# A minibinder for a DUF2771 domain-containing protein

The target is a DUF2771 domain-containing protein from an Actinomycetota bacterium.

Target sequence: MKKMAGVVLAVAATAALASCEKPPPGVTVFTGTTSERLAPTCFSWDGQIDPQQCLNDAAQKAASGQTARLSVVPENVVGISVDPAIAEQGWYPSIAGQRLSQEEITETYFRFSFPRVPANPQGYPLAIISEGEQKGVWAVRMDVQGG

Starting binder: GLNEENKQFHILEFIFAMRSKGIEVSREEAEKEIEIAQAEGLFSADYDSDELEEAMEIVIERFLERRRQ

A model of the two together, with the target as the first chain:
Amino acid sequence: MKKMAGVVLAVAATAALASCEKPPPGVTVFTGTTSERLAPTCFSWDGQIDPQQCLNDAAQKAASGQTARLSVVPENVVGISVDPAIAEQGWYPSIAGQRLSQEEITETYFRFSFPRVPANPQGYPLAIISEGEQKGVWAVRMDVQGG
Amino acid sequence: GLNEENKQFHILEFIFAMRSKGIEVSREEAEKEIEIAQAEGLFSADYDSDELEEAMEIVIERFLERRRQ
């Protein structure tokens, strides 16, 4: 019996050709020994969102306790790390509608000292906004301790 | 630091302090108040946290007094 043609017709997993939508890029916010990895409030690979409306939605969710939270001590350093796709588009951080950087950031990291603001039972939304060809908003509620 | 970044944080702190009192101020109004204070020698580079807090209280009280006029 000659070697039977071991027919390994690997129709190798053509199911893998079904394109799944790429997960959106993420943002991580750090302060002290704590951090939160953020999913976007809104994101679009082709820019089909309204960033201002999304930012308003994110702020409302933060105030009502529907976002991740971080405790922060005023004047302590807050770090923001963004996935490379966000850095490639350019982004900027804001606190409660007030932008923190004059120019868009194109690096994957930015740090600042948290401002000396009054304690607020609803916290302060820290948002990361990207408005390039891709658009997105990521937000975390910052709860001020001390002070 | 005493650079432009420090001024931006003083502006933010003023805006949030006024918001906590139920008073909305524009960024331009806040910037003007901080610039006046800096020209008078407030918020200098060597201020500690207590001195910064006192400086902000001075700015806030003067702004509120101006609004009464």

All structures and binding outcomes here are computed predictions, not measurements.

## The face of the first helix

What happens when the binder takes F16Y in its first helix and S49R in its third? The mutant ranks below the starting design. In that parent, Phe16 lies against the target's Ile95, Ala96, Gln98, Val117 and Tyr124, and Ser49 hydrogen-bonds to its Glu75. The mutant cannot be placed reliably. A hydroxyl may suit that largely nonpolar patch poorly, but neither substitution is tested alone.

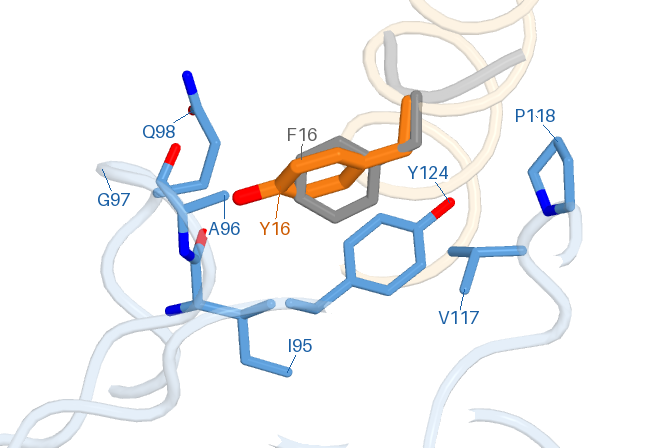
F16Y, overlaid on the parent's pose near Ile95, Ala96 and Tyr124, with the old side chain gray, the new one orange and target residues blue. Dashes in these pictures mark polar contacts in a single prediction; the text goes by what most predictions agree on, which may be fewer bonds.

How does E13L fare in the first helix? It is expected to hurt, and no dependable binding pose emerges. Glu13 rests against the target's Pro115 and Arg116, hydrogen-bonding to the arginine's backbone and forming a salt bridge with its side chain. Leucine can make neither polar interaction, which probably explains the drop.

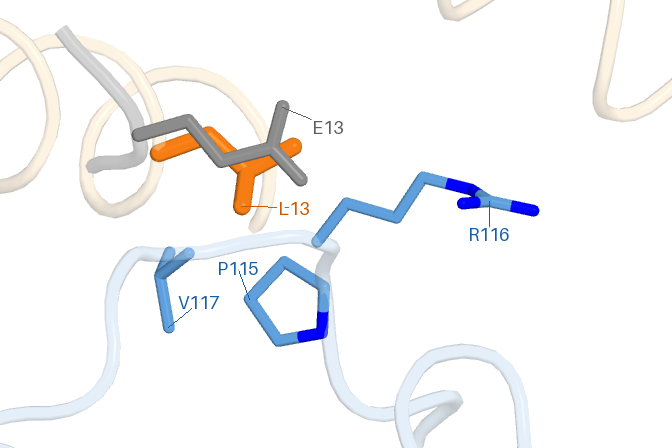
E13L beside the target's Pro115, Arg116 and Val117.

What about F9I with L12V, on the same helix? This mutant scores far above the parent and replaces it. Ile9 keeps the contact with the target's Phe112, Val12 keeps Gln98, and both now reach Pro115. The binder's Glu4 also meets Gln102, and its Gln8 meets Leu100 and Ser101, although Glu13 loses its salt bridge and Phe16 leaves Ile95. Smaller side chains may let the helix settle along more of the target, but the credit belongs to the pair.

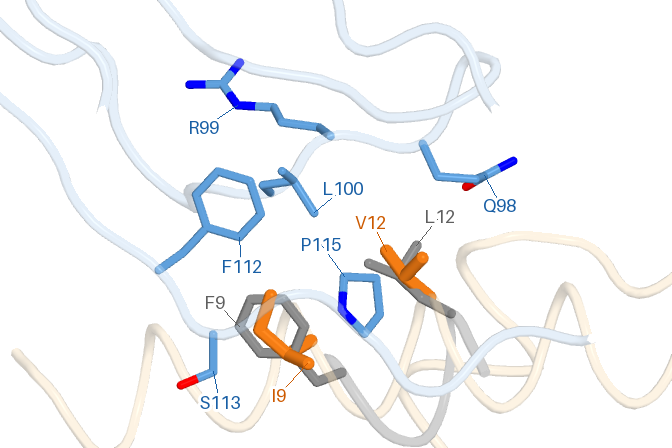
F9I and L12V near the target's Gln98, Leu100, Phe112 and Pro115.

## Around Arg116 and the nonpolar patch

What does L52F do in the third helix? The mutant ranks lower. Leu52 only grazes the target's Glu75 and Arg116, whereas phenylalanine rests against Arg116. The added contact does not explain the decline.

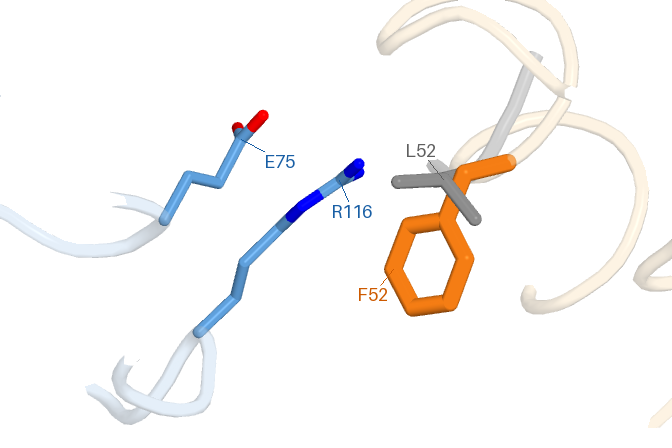
L52F beside the target's Glu75 and Arg116.

How does the design respond to F16L? The substitution is expected to help and is carried forward. Leucine keeps the target's Ala96 and Tyr124 but gives up Gln98 and Val117, while the binder's Val12 leaves Pro115. Meanwhile, the binder's Arg19 gains a hydrogen bond to the Ala96 backbone. A side chain smaller than an aromatic ring may make room for that approach.

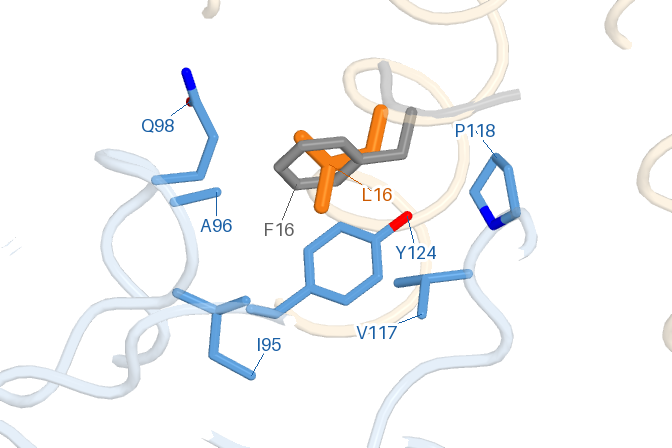
F16L among the target's Ile95, Ala96, Val117 and Tyr124.

What comes of E13Q on this parent? It scores below the parent. Glutamine preserves the hydrogen bond to the target's Arg116 backbone and still leans on that residue, but loses Pro115. The parent has no salt bridge here to lose, so the poorer fit against the proline may be the cost.

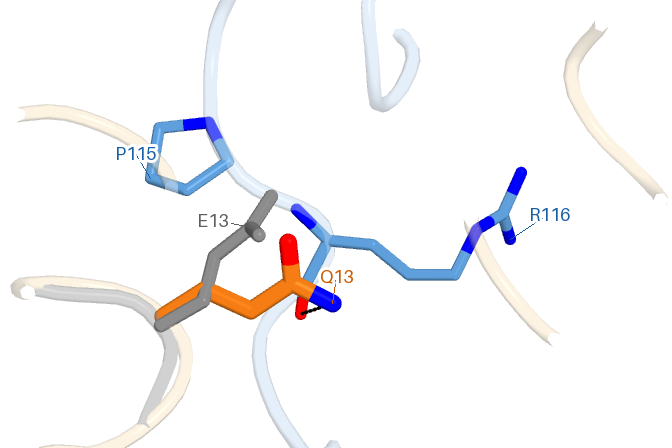
E13Q next to the target's Pro115 and Arg116.

Where do E5Q and A17R, both in the first helix, leave the design? It ranks higher, and both substitutions stay. Glu5 has no lasting contact, but Gln5 hydrogen-bonds to the backbone of the target's Arg111; an amide can donate a hydrogen bond where a carboxylate cannot. Ala17 merely brushes Pro118, while Arg17 lies against Val117, though close to the like-charged Arg116. The binder's Leu16 also reaches Ile95. Either substitution, or both, could account for the gain.

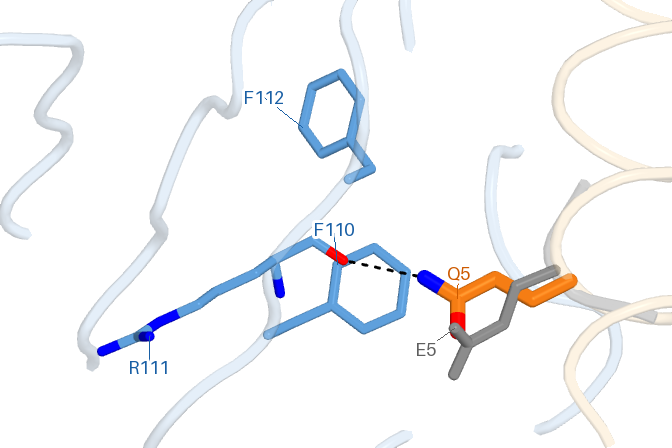
E5Q alongside the target's Phe110, Arg111 and Phe112.

## The edges at Pro118 and Glu75

What follows from S20F, farther along the first helix? The mutant ranks about level with the parent, which is kept. Serine and phenylalanine both touch the target's Pro118, and the larger ring finds no new partner.

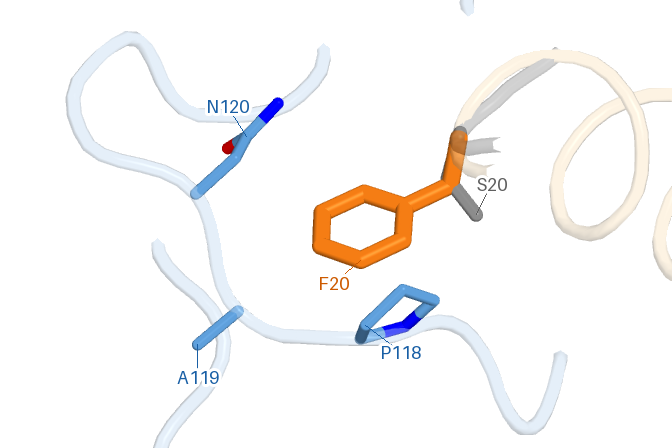
S20F near the target's Pro118, Ala119 and Asn120.

And S49R with E53R in the third helix? They score much the same as the parent and are not adopted. Arg49 replaces serine's hydrogen bond to the target's Glu75 with a backbone hydrogen bond, close contact and a salt bridge. Arg53 also pairs with Glu75, but gives up Glu53's salt bridge to Arg116 and puts a positive charge against that arginine. The binder's Leu16 loses Tyr124 too. Gains and losses plausibly cancel.

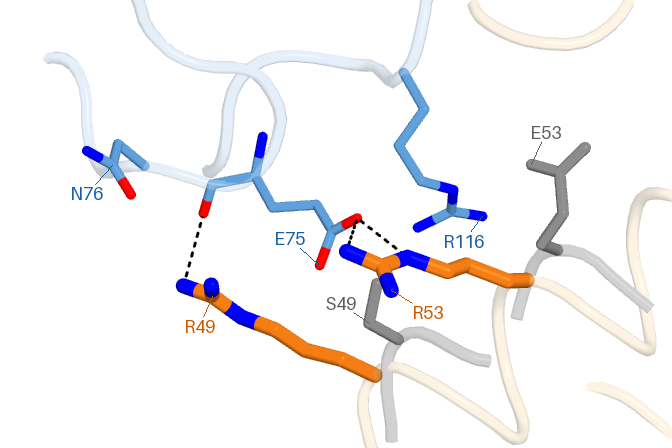
S49R and E53R around the target's Glu75 and Arg116.

## The loops bearing Gln98 and Arg116

How do E13D and, in the second helix, R27Q fare together? The mutant ranks far lower. Aspartate keeps the target's Pro115 and the Arg116 salt bridge but loses the backbone hydrogen bond, presumably because it is shorter. Arg27 hydrogen-bonds to Gln98 and the Arg99 backbone, whereas Gln27 only skims Gln102. The binder's Gln8 and Arg17 pick up those backbone bonds, with Arg17 moving from Val117 to Arg116, yet this evidently does not compensate. The blame cannot be divided between the substitutions.

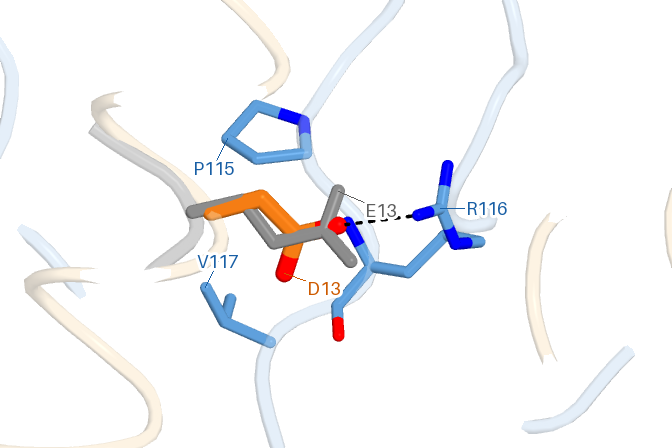
E13D beside the target's Pro115, Arg116 and Val117.

What is the effect of S20A with V59A? The score hardly moves, so the parent stands. Ala20 touches the target's Pro118 as serine does, and position 59, in the third helix, makes no sustained contact with either side chain.

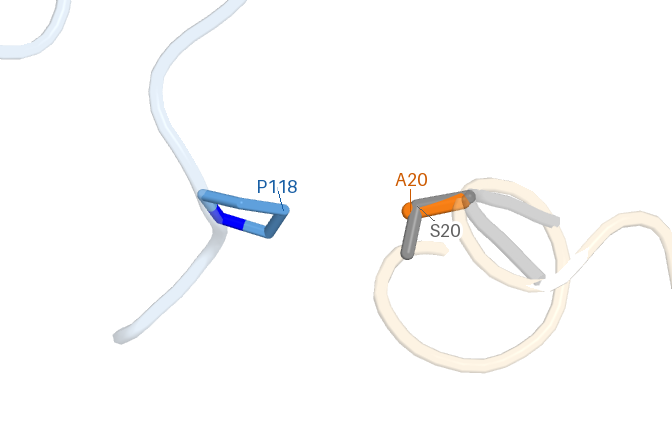
S20A next to the target's Pro118.

What about R27H with L52V? This pair is expected to hurt badly. Histidine loses Arg27's hydrogen bonds to the target's Gln98 and Arg99, and position 52 loses its backbone hydrogen bond to Arg116. The binder's Gln8 again bonds to the Arg99 backbone without rescuing the design. Both mutants lacking Arg27 fall steeply, suggesting that its reach and hydrogen-bond donors matter, although each carries a second substitution.

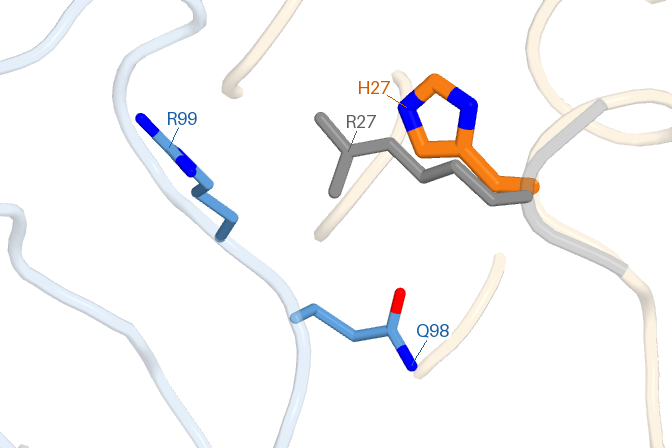
R27H near the target's Gln98 and Arg99.

How does E13Q fare now that the parent carries Gln5 and Arg17? It ranks roughly even and is not kept. This time glutamine holds the target's Pro115 as well as the Arg116 backbone bond. The salt bridge disappears, but so does the close approach of the binder's Arg17 to Arg116, which may offset it. The same substitution can have different effects in different parents.

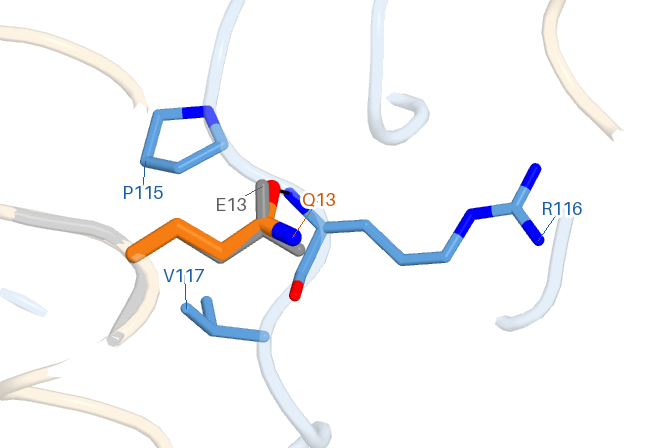
E13Q with the target's Pro115, Arg116 and Val117.

## Along the first and third helices

What does V12F bring to the first helix? The mutant scores far below the parent. Val12 nestles against the target's Gln98 and Leu100, and with phenylalanine there the binder cannot be positioned with confidence. The ring is probably too bulky, consistent with the earlier gain when Leu12 and Phe9 shrank together.

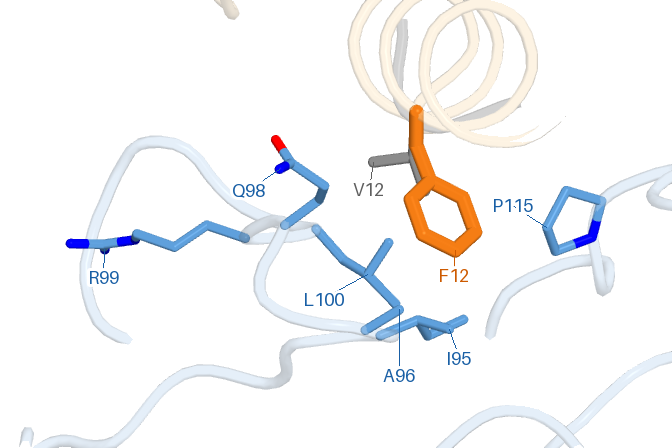
V12F near the target's Gln98, Leu100 and Pro115.

And A55G in the third helix? The ranking is essentially unchanged, and the parent remains. Neither alanine nor glycine keeps in contact with the target, so the interface has little to gain or lose.

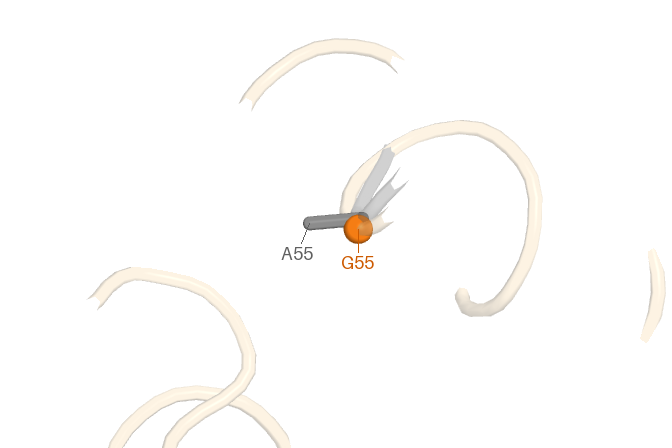
A55G, with no target residue near enough to be drawn.

What does S20A do alone? It scores on a par with the parent and is left out. Alanine maintains the contact with the target's Pro118, so serine's hydroxyl appears dispensable.

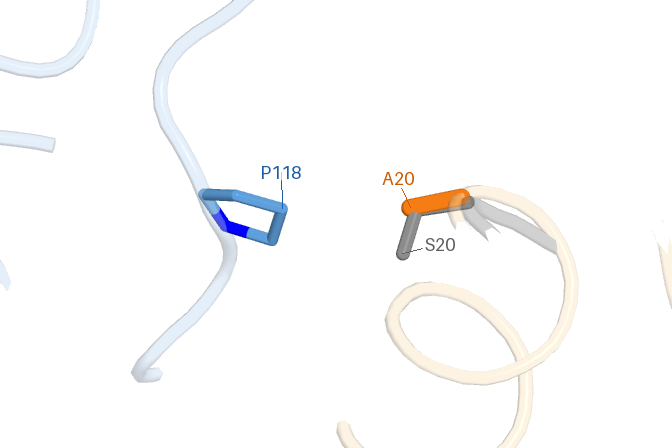
S20A against the target's Pro118.

## The interface as a whole

The best design carries E5Q, F9I, L12V, F16L and A17R. It ranks far above the start, and its interface is predicted with confidence.

Final binder: GLNEQNKQIHIVEFILRMRSKGIEVSREEAEKEIEIAQAEGLFSADYDSDELEEAMEIVIERFLERRRQ

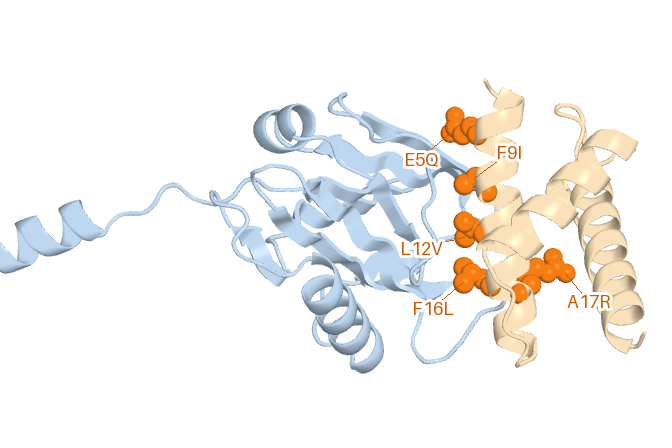
The final complex, with the target pale blue, the binder pale orange and side chains that differ from the start as orange spheres.

The predictions favor a first helix with modestly sized aliphatic side chains: Ile9 against the target's Leu100 and Phe112, Val12 against Gln98 and Leu100, and Leu16 against Ile95, Val117 and Tyr124. Designs with aromatic rings at these positions rank lower.

Around that core, they favor polar side chains that reach the target's backbone: the binder's Gln5 to Arg111, Glu13 to Arg116, Arg19 to Ala96, and Arg27 to Arg99, with a further bond to Gln98. Position 13 seems to need glutamate's length and hydrogen bonding more than its charge, since glutamine can match it in the final design. Arg17, against the target's Val117, is favored in combination with Gln5.

Binder position 20 tolerates small or large side chains, while the changes tried at 55 and 59, and the paired arginines at 49 and 53, make little difference. The predictions argue against bulk at 12, leucine at 13 and phenylalanine at 52 and, less certainly because they come in pairs, against shortening Glu13, Arg27 or Leu52.